# A minibinder on the helical face of a DUF2258 protein

Our starting design is a 77-residue minibinder that lays a strand, a helix and some loops against a DUF2258 domain-containing protein from Thermoproteota.

Target: MPTLNTGLIIAGAYADKARRVLMAQVKGQVDTQEAIRAVGELNKMLFEVLVNEIKADKGDVVRIVIDYDIKDGQIKWNFDTLRLEFFKRVPDEEVNKKVRDALARALGS

Starting binder: GLETYTFTLPDERDNSDIVITVVLDEDGDIVRVKARRRRRPGKKPRDSPAVWARRILEFLRWNYPKVPDENIEVEAN

Predicted starting complex, target first:
């Protein structure tokens, strides 16, 4: 059973990455119309998960993994296998406060 | 050249379908997208045209993040 795996990506790019990965993987096995339809289907589900449920910010990081089959030139998603690794970005203000504090100590205040 | 593809996704919340047309450039990047609402026979759309358009525009912006706003089109009824 083939698997779509985006690797770790910026959440705002999830749909474009899923499309590029799927189209490369299924080249020559389905026509382009079917690949575009199938990734549209997946990306609508991912929108519900990432945007509506998780409420991801576009700068967060995600990995998306899902299995699928190709039957009679058609892509069949196995949504029961959908898994995400999700990483929430620490706010820049919080991070950079620590940077300023560390620099103050190192530079002798 | 440019390639154009049209496909349909269900909008179960609205009792309608989303008919999506995308235009790909020669590198396979999507450069234009249009979505229109298609009523299902015997069903009544739940959302007003304005509410539907807002929901679908948000979806399209996430789904096609490299397409500039002037190349995104949403058509409700």
């Amino acid at each position: 059973m083939p698997t779509l795996n985006t690797g770790l990506i910026i959440a705002g790019a999830y749909a474009d990455k899923a499309r590029r990965v799927l189209m490369a993987q299924v080249k020559g096995q389905v026509d382009t119309q079917e690949a575009i339809r199938a990734v549209g289907e997946l990306n609508k589900m991912l929108f519900e998960v990432l945007v509506n449920e998780i409420k991801a910010d576009k700068g967060d990081v995600v990995r998306i993994v899902i299995d699928y089959d190709i039957k009679d030139g058609q892509i069949k998603w196995n949504f029961d296998t959908l898994r995400l690794e999700f990483f929430k970005r620490v706010p820049d203000e919080e991070v950079n406060k620590k940077v300023r504090d560390a620099l103050a100590r190192a530079l002798g205040s | 050249g440019l390639e154009t593809y049209t496909f349909t996704l269900p909008d179960e919340r609205d009792n309608s379908d989303i008919v999506i047309t995308v235009v790909l450039d020669e590198d396979g990047d999507i450069v234009r997208v249009k979505a229109r609402r298609r009523r299902r026979p015997g069903k009544k759309p739940r959302d007003s045209p304005a509410v539907w358009a807002r929901r679908i525009l948000e979806f399209l912006r996430w789904n096609y993040p490299k397409v500039p706003d002037e190349n995104i089109e949403v058509e409700a009824n």

Along the binder's first strand, Tyr5, Phe7 and Leu9 follow the target's helical surface from Thr32 to Lys44. The binder's helix brings Glu58, Phe59 and Trp62 around target Phe47, while its loops reach target Asp16 and Arg19.

Every structure and outcome here is a computed prediction, with no laboratory measurement behind it. Each design edits the best binder so far, which we call the parent.

## The helix and the loops

We begin with p.Trp62Leu. The tryptophan touches target Gly12, Tyr14, Phe47, Val51 and Lys58. This variant gives a predicted loss of affinity. Leucine reaches only Phe47 and Val51, so it is probably too small for this broad site.

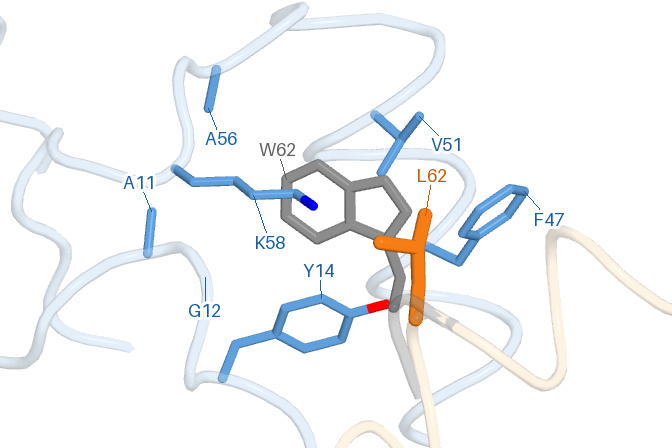
The p.Trp62Leu site, with the old side chain gray, the new one orange, and target residues including Tyr14, Phe47 and Val51 blue. In every panel, a dashed line is a polar contact in that particular model; the text goes by what most predictions agree on, which may be fewer bonds.

Next come p.Pro65Ile and p.Lys66Leu together. The proline grazes target Gly12, and the lysine forms a salt bridge with target Asp16, near the like-charged Arg20. Predicted engagement of the target wanes sharply. No reliable pose emerges. Losing the bridge or the proline's rigidity could be responsible.

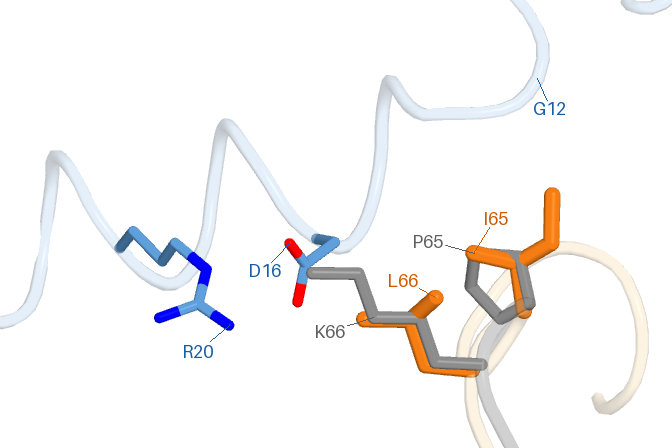
The p.Pro65Ile and p.Lys66Leu sites with target Gly12, Asp16 and Arg20.

Now p.Gly28Gln, at a loop glycine whose backbone hydrogen-bonds to target Arg19. Following this edit, the binder is predicted to bind more strongly. That bond stays, and binder Asn63 gains packing on target Tyr14 and a hydrogen bond to the backbone of target Asn43, suggesting an indirect benefit. This becomes the parent.

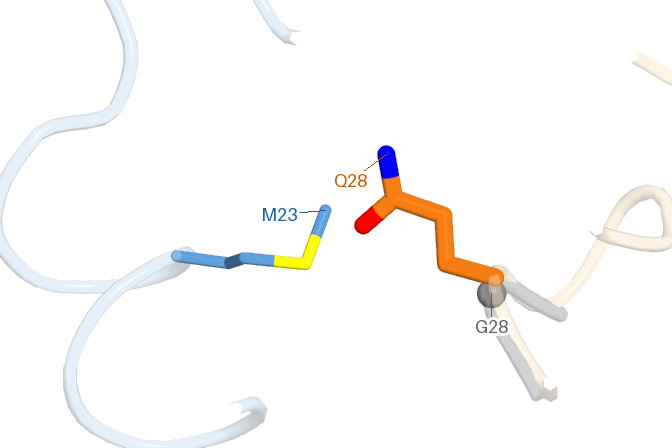
The p.Gly28Gln site with target Met23.

## Aromatic contacts along the target helix

Take p.Phe7Tyr, where the ring rests on target Ile36, Arg37 and Gly40. When you put it into the binder, predicted affinity falls. Tyrosine keeps those neighbors, but binder Asn63 loses contacts with target Tyr14 and Asn43. Perhaps accommodating the hydroxyl shifts the binder.

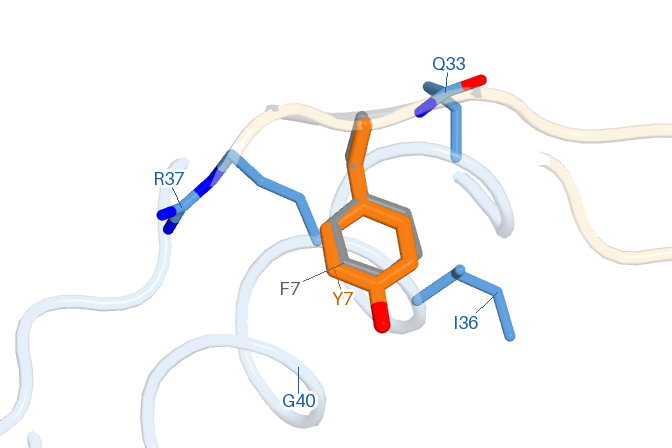
The p.Phe7Tyr site with target Ile36, Arg37 and Gly40.

The edit p.Phe59Tyr adds a hydroxyl to the ring lying against target Lys44 and Phe47. Should the binder carry it, its affinity is expected to fall steeply. Both contacts survive, yet binder Asn63 loses its recent gains. A larger, more polar ring may fit poorly here.

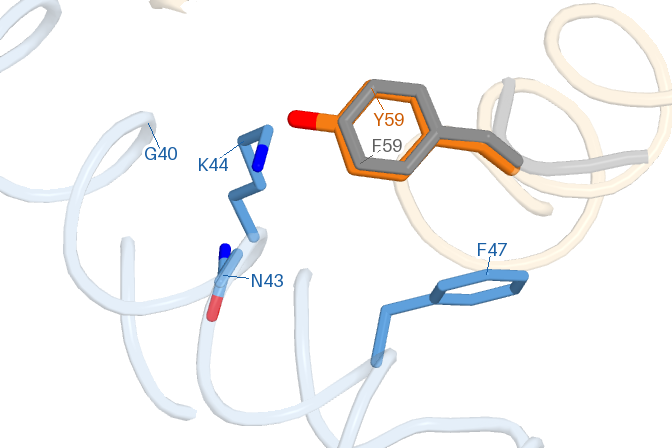
The p.Phe59Tyr site with target Asn43, Lys44 and Phe47.

With p.Phe59Ile, that same ring against target Lys44 and Phe47 gives way to a branched chain. Modelled binding after this edit is stronger. Isoleucine touches only Phe47, while binder Ile18 now meets Lys44. A slimmer hydrophobic side chain plausibly lets the surfaces settle together. We carry it forward.

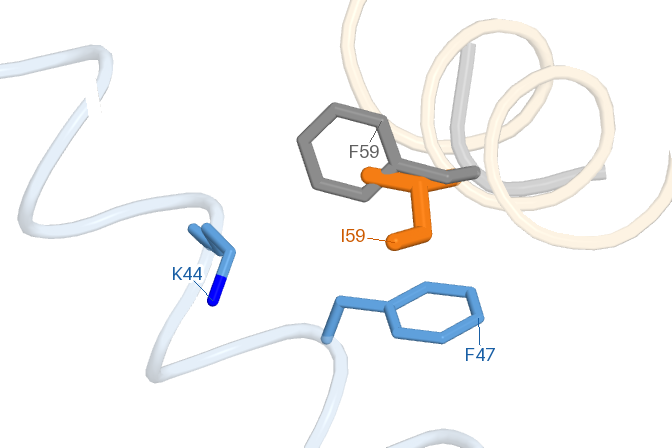
The p.Phe59Ile site with target Lys44 and Phe47.

## Around the rim

Here we pair p.Thr6Gln with p.Gln28Glu. Their backbones hydrogen-bond to target Gln33 and Arg19 respectively, and Gln28 also leans on target Met23. The variant comes out at predicted parity. All these contacts remain, and backbone bonds need no particular side chain. The parent stays.

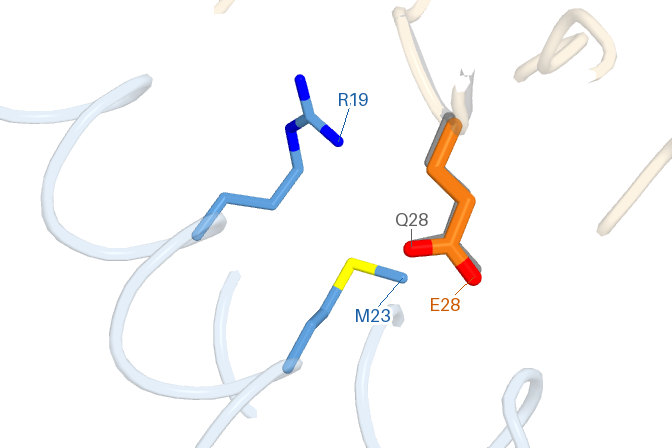
The p.Gln28Glu site with target Arg19 and Met23.

Now consider p.Pro65Arg with p.Lys66Arg, replacing the light touch on target Gly12 and the bridge to target Asp16. Computed engagement persists essentially unchanged. Arg65 hydrogen-bonds to Gly12's backbone and contacts target Ala13, while Arg66 lies against Asp16 without a bridge. Gains and losses may cancel, and we keep the parent.

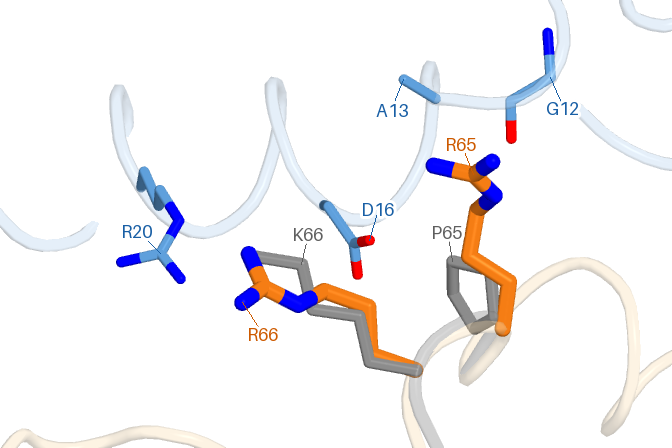
The p.Pro65Arg and p.Lys66Arg sites with target Gly12, Ala13, Asp16 and Arg20.

The edit p.Lys43Glu reverses a loop charge that has no stable contact with the target. Following it, the binder is predicted to bind about as strongly as before. Glutamate makes no lasting contact either, which likely explains the indifference. We leave it behind.

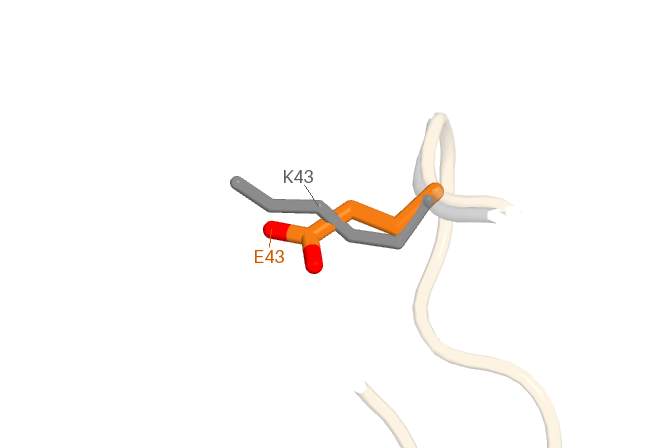
The p.Lys43Glu site, with no target residue near enough to draw.

Then p.Pro65Tyr alone replaces the proline that brushes target Gly12. When you put this in, predicted affinity falls. Tyrosine rests on target Ala13, but that contact may not repay the loss of proline's restraint on the loop.

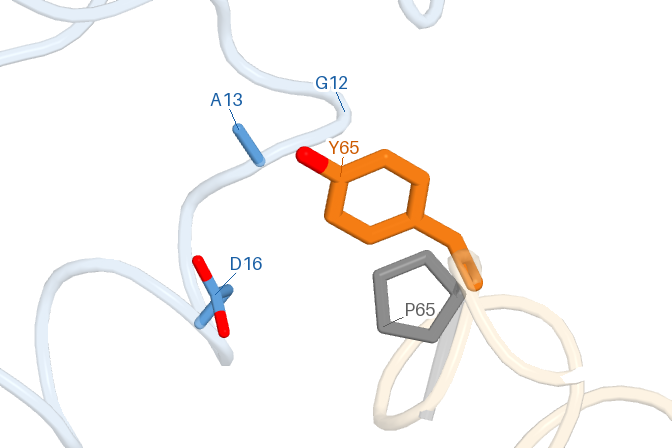
The p.Pro65Tyr site with target Gly12, Ala13 and Asp16.

## The strands and their neighbors

We combine p.Leu9Phe and p.Gln28Gly. The leucine sits on target Gly40, Glu41 and Lys44, and the glutamine contacts target Arg19 and Met23. Should the binder carry both, its affinity is expected to fall. Phe9 keeps the leucine's partners, but binder Phe7 leaves Gly40, binder Ile18 leaves Lys44, and Gly28 misses Met23. The ring may prop the strand away, though either edit could contribute.

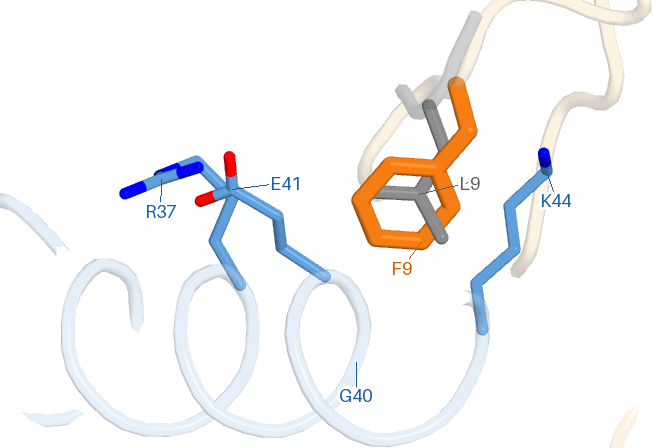
The p.Leu9Phe site with target Gly40, Glu41 and Lys44.

Next are p.Thr6Tyr, at the backbone bond to target Gln33, and p.Ile18Ala, at a side chain touching target Lys44. Predicted binding after these edits is weaker. The bond holds, but alanine no longer reaches Lys44. That lost packing is a plausible cause, without clearing the tyrosine.

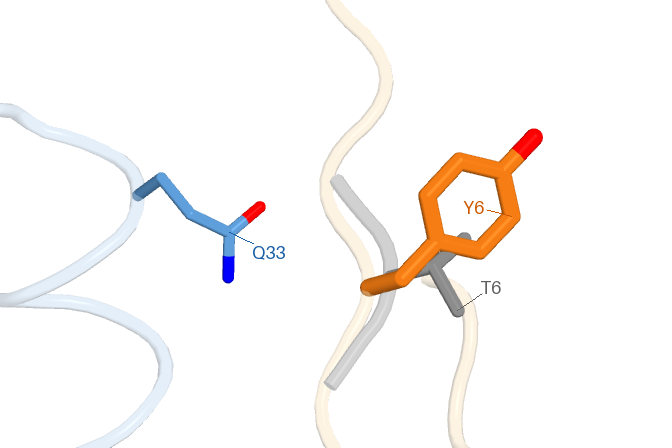
The p.Thr6Tyr site with target Gln33.

In this parent, binder Asp29 forms a salt bridge with target Arg20, and p.Asp29Asn removes its charge. The result is predicted parity. Asparagine hydrogen-bonds to Arg20 instead, so the charge seems dispensable. The parent is retained.

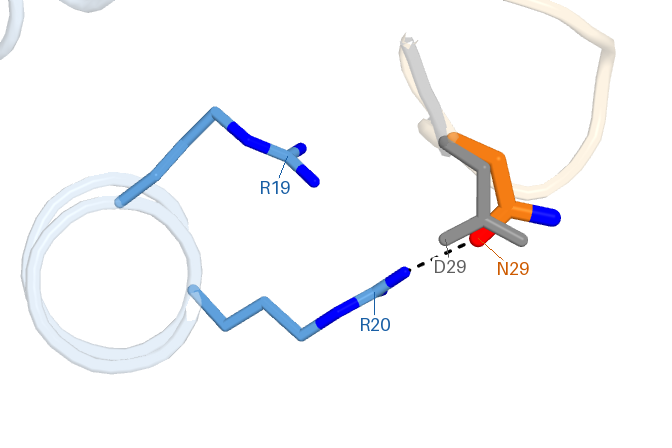
The p.Asp29Asn site with target Arg19 and Arg20.

## Across the helix, strands and loops

Now p.Asn15Gly joins p.Ile59Met. The asparagine has no persistent target contact, and the isoleucine touches target Phe47. Predicted engagement intensifies. Gly15 stays out of contact, while methionine reaches both target Lys44 and Phe47. Its flexible chain may fit this surface well, although we cannot separate the two edits. Both enter the parent.

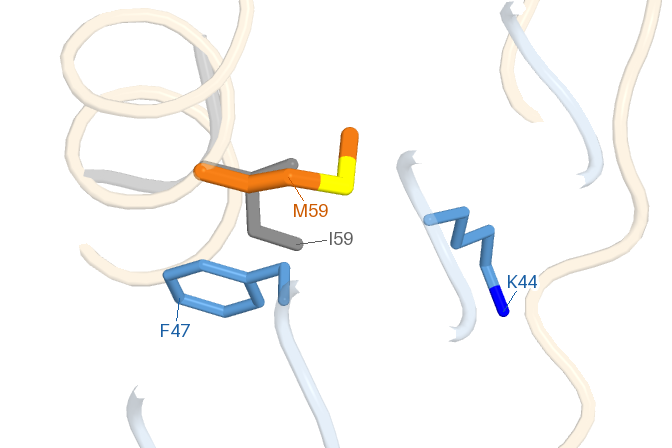
The p.Ile59Met site with target Lys44 and Phe47.

Consider p.Ile30Val, at a residue resting on target Arg19, with p.Val51Thr, at a helix position lacking stable target contact. Following these edits, the binder is expected to bind about as strongly as before. Valine still reaches Arg19 and threonine stays clear, so little seems to change, although binder Asp29 nears the like-charged target Asp16. Neither edit is kept.

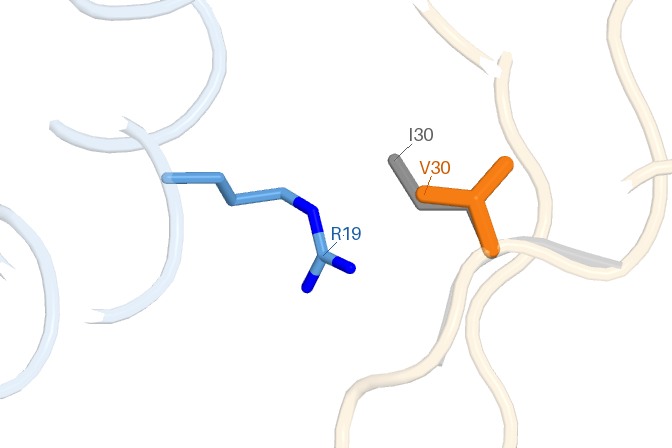
The p.Ile30Val site with target Arg19.

We turn to p.Phe7Val with p.Met59Tyr. The phenylalanine covers target Ile36, Arg37 and Gly40, and the methionine spans target Lys44 and Phe47. When you put both in, predicted affinity falls a long way. Valine retains only Arg37. Tyrosine keeps its partners, but binder Ile18 loses Lys44 and binder Asn63 loses packing on target Tyr14, amid other shifts. Tyr59 fared badly alone, and the shrunken side chain at position 7 may add to the damage.

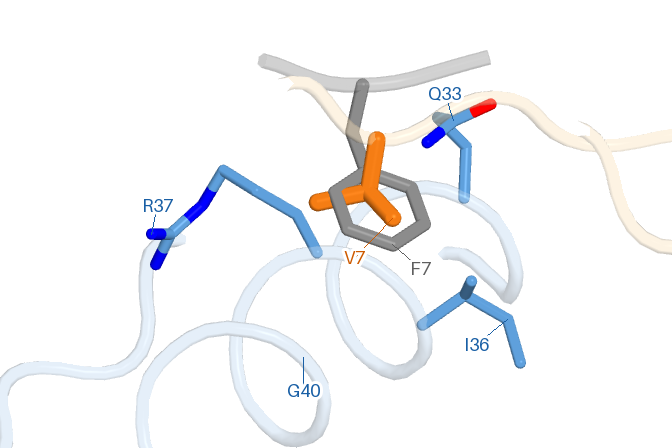
The p.Phe7Val site with target Ile36, Arg37 and Gly40.

Now p.Gln28Gly comes on its own, at the backbone bond to target Arg19. Should the binder carry it, its affinity is predicted to hold steady. The bond persists, so glutamine's earlier advantage apparently depends on context. This also casts suspicion on Phe9 in the earlier pairing, though that parent differed. We keep Gln28.

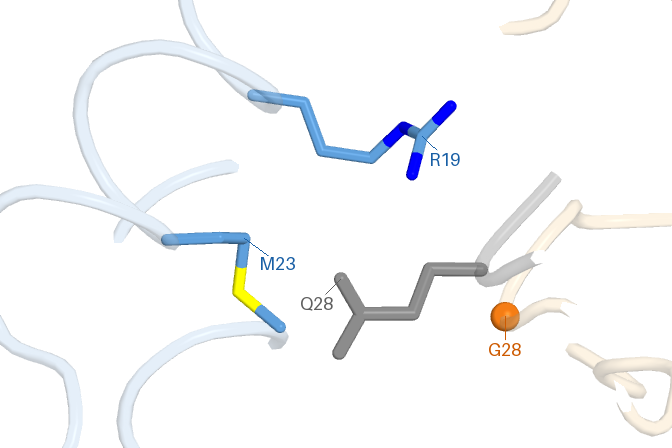
The p.Gln28Gly site with target Arg19 and Met23.

The edit p.Asp29Gly removes the side chain that bridges to target Arg20. Modelled binding afterward is about the same. Glycine makes no lasting contact, and binder Leu24 and Gln28 let go of target Ile36 and Arg19. Binder Val22 takes up Ile36, and binder Asn63 and Tyr64 meet Arg19, perhaps compensating. The parent stands.

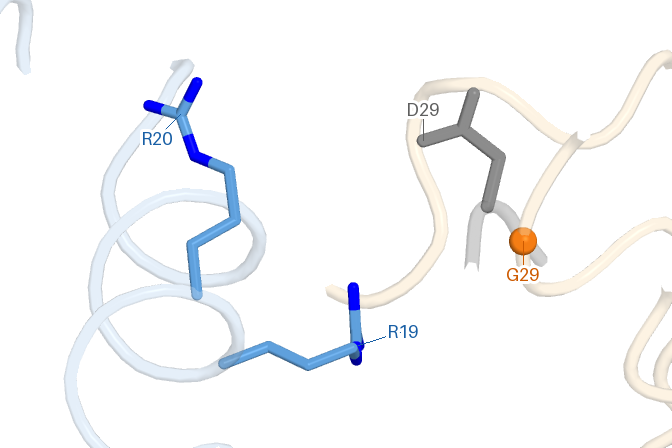
The p.Asp29Gly site with target Arg19 and Arg20.

## The whole interface

The best design carries p.Asn15Gly, p.Gly28Gln and p.Phe59Met. Its interface is confidently modelled, and its predicted binding is far stronger than that of the starting design.

Final binder: GLETYTFTLPDERDGSDIVITVVLDEDQDIVRVKARRRRRPGKKPRDSPAVWARRILEMLRWNYPKVPDENIEVEAN

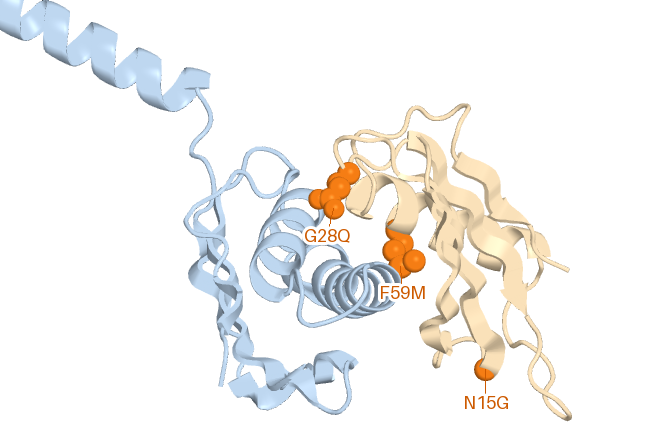
The final complex, with the target pale blue, the binder pale orange, and side chains that differ from the start as orange spheres.

So what does this target want? The predictions favor a broad aromatic at binder position 62, reaching target Tyr14, Phe47 and Val51, and a non-aromatic hydrophobic residue, methionine or isoleucine, at 59 beside Phe47. They favor Phe7 and Leu9 along the target helix, with Ile18 against target Lys44. Binder Asn63's contacts with target Tyr14 and Asn43 often accompany the better designs, though that residue is never edited.

Near target Asp16, the predictions support keeping a positive side chain at binder position 66, on the evidence of paired edits only. Binder positions 28, 29 and 30 look tolerant. The changes to avoid are tyrosine at 7, 65 and especially 59, shrinking Trp62, and replacing Pro65 and Lys66 together with hydrophobic chains.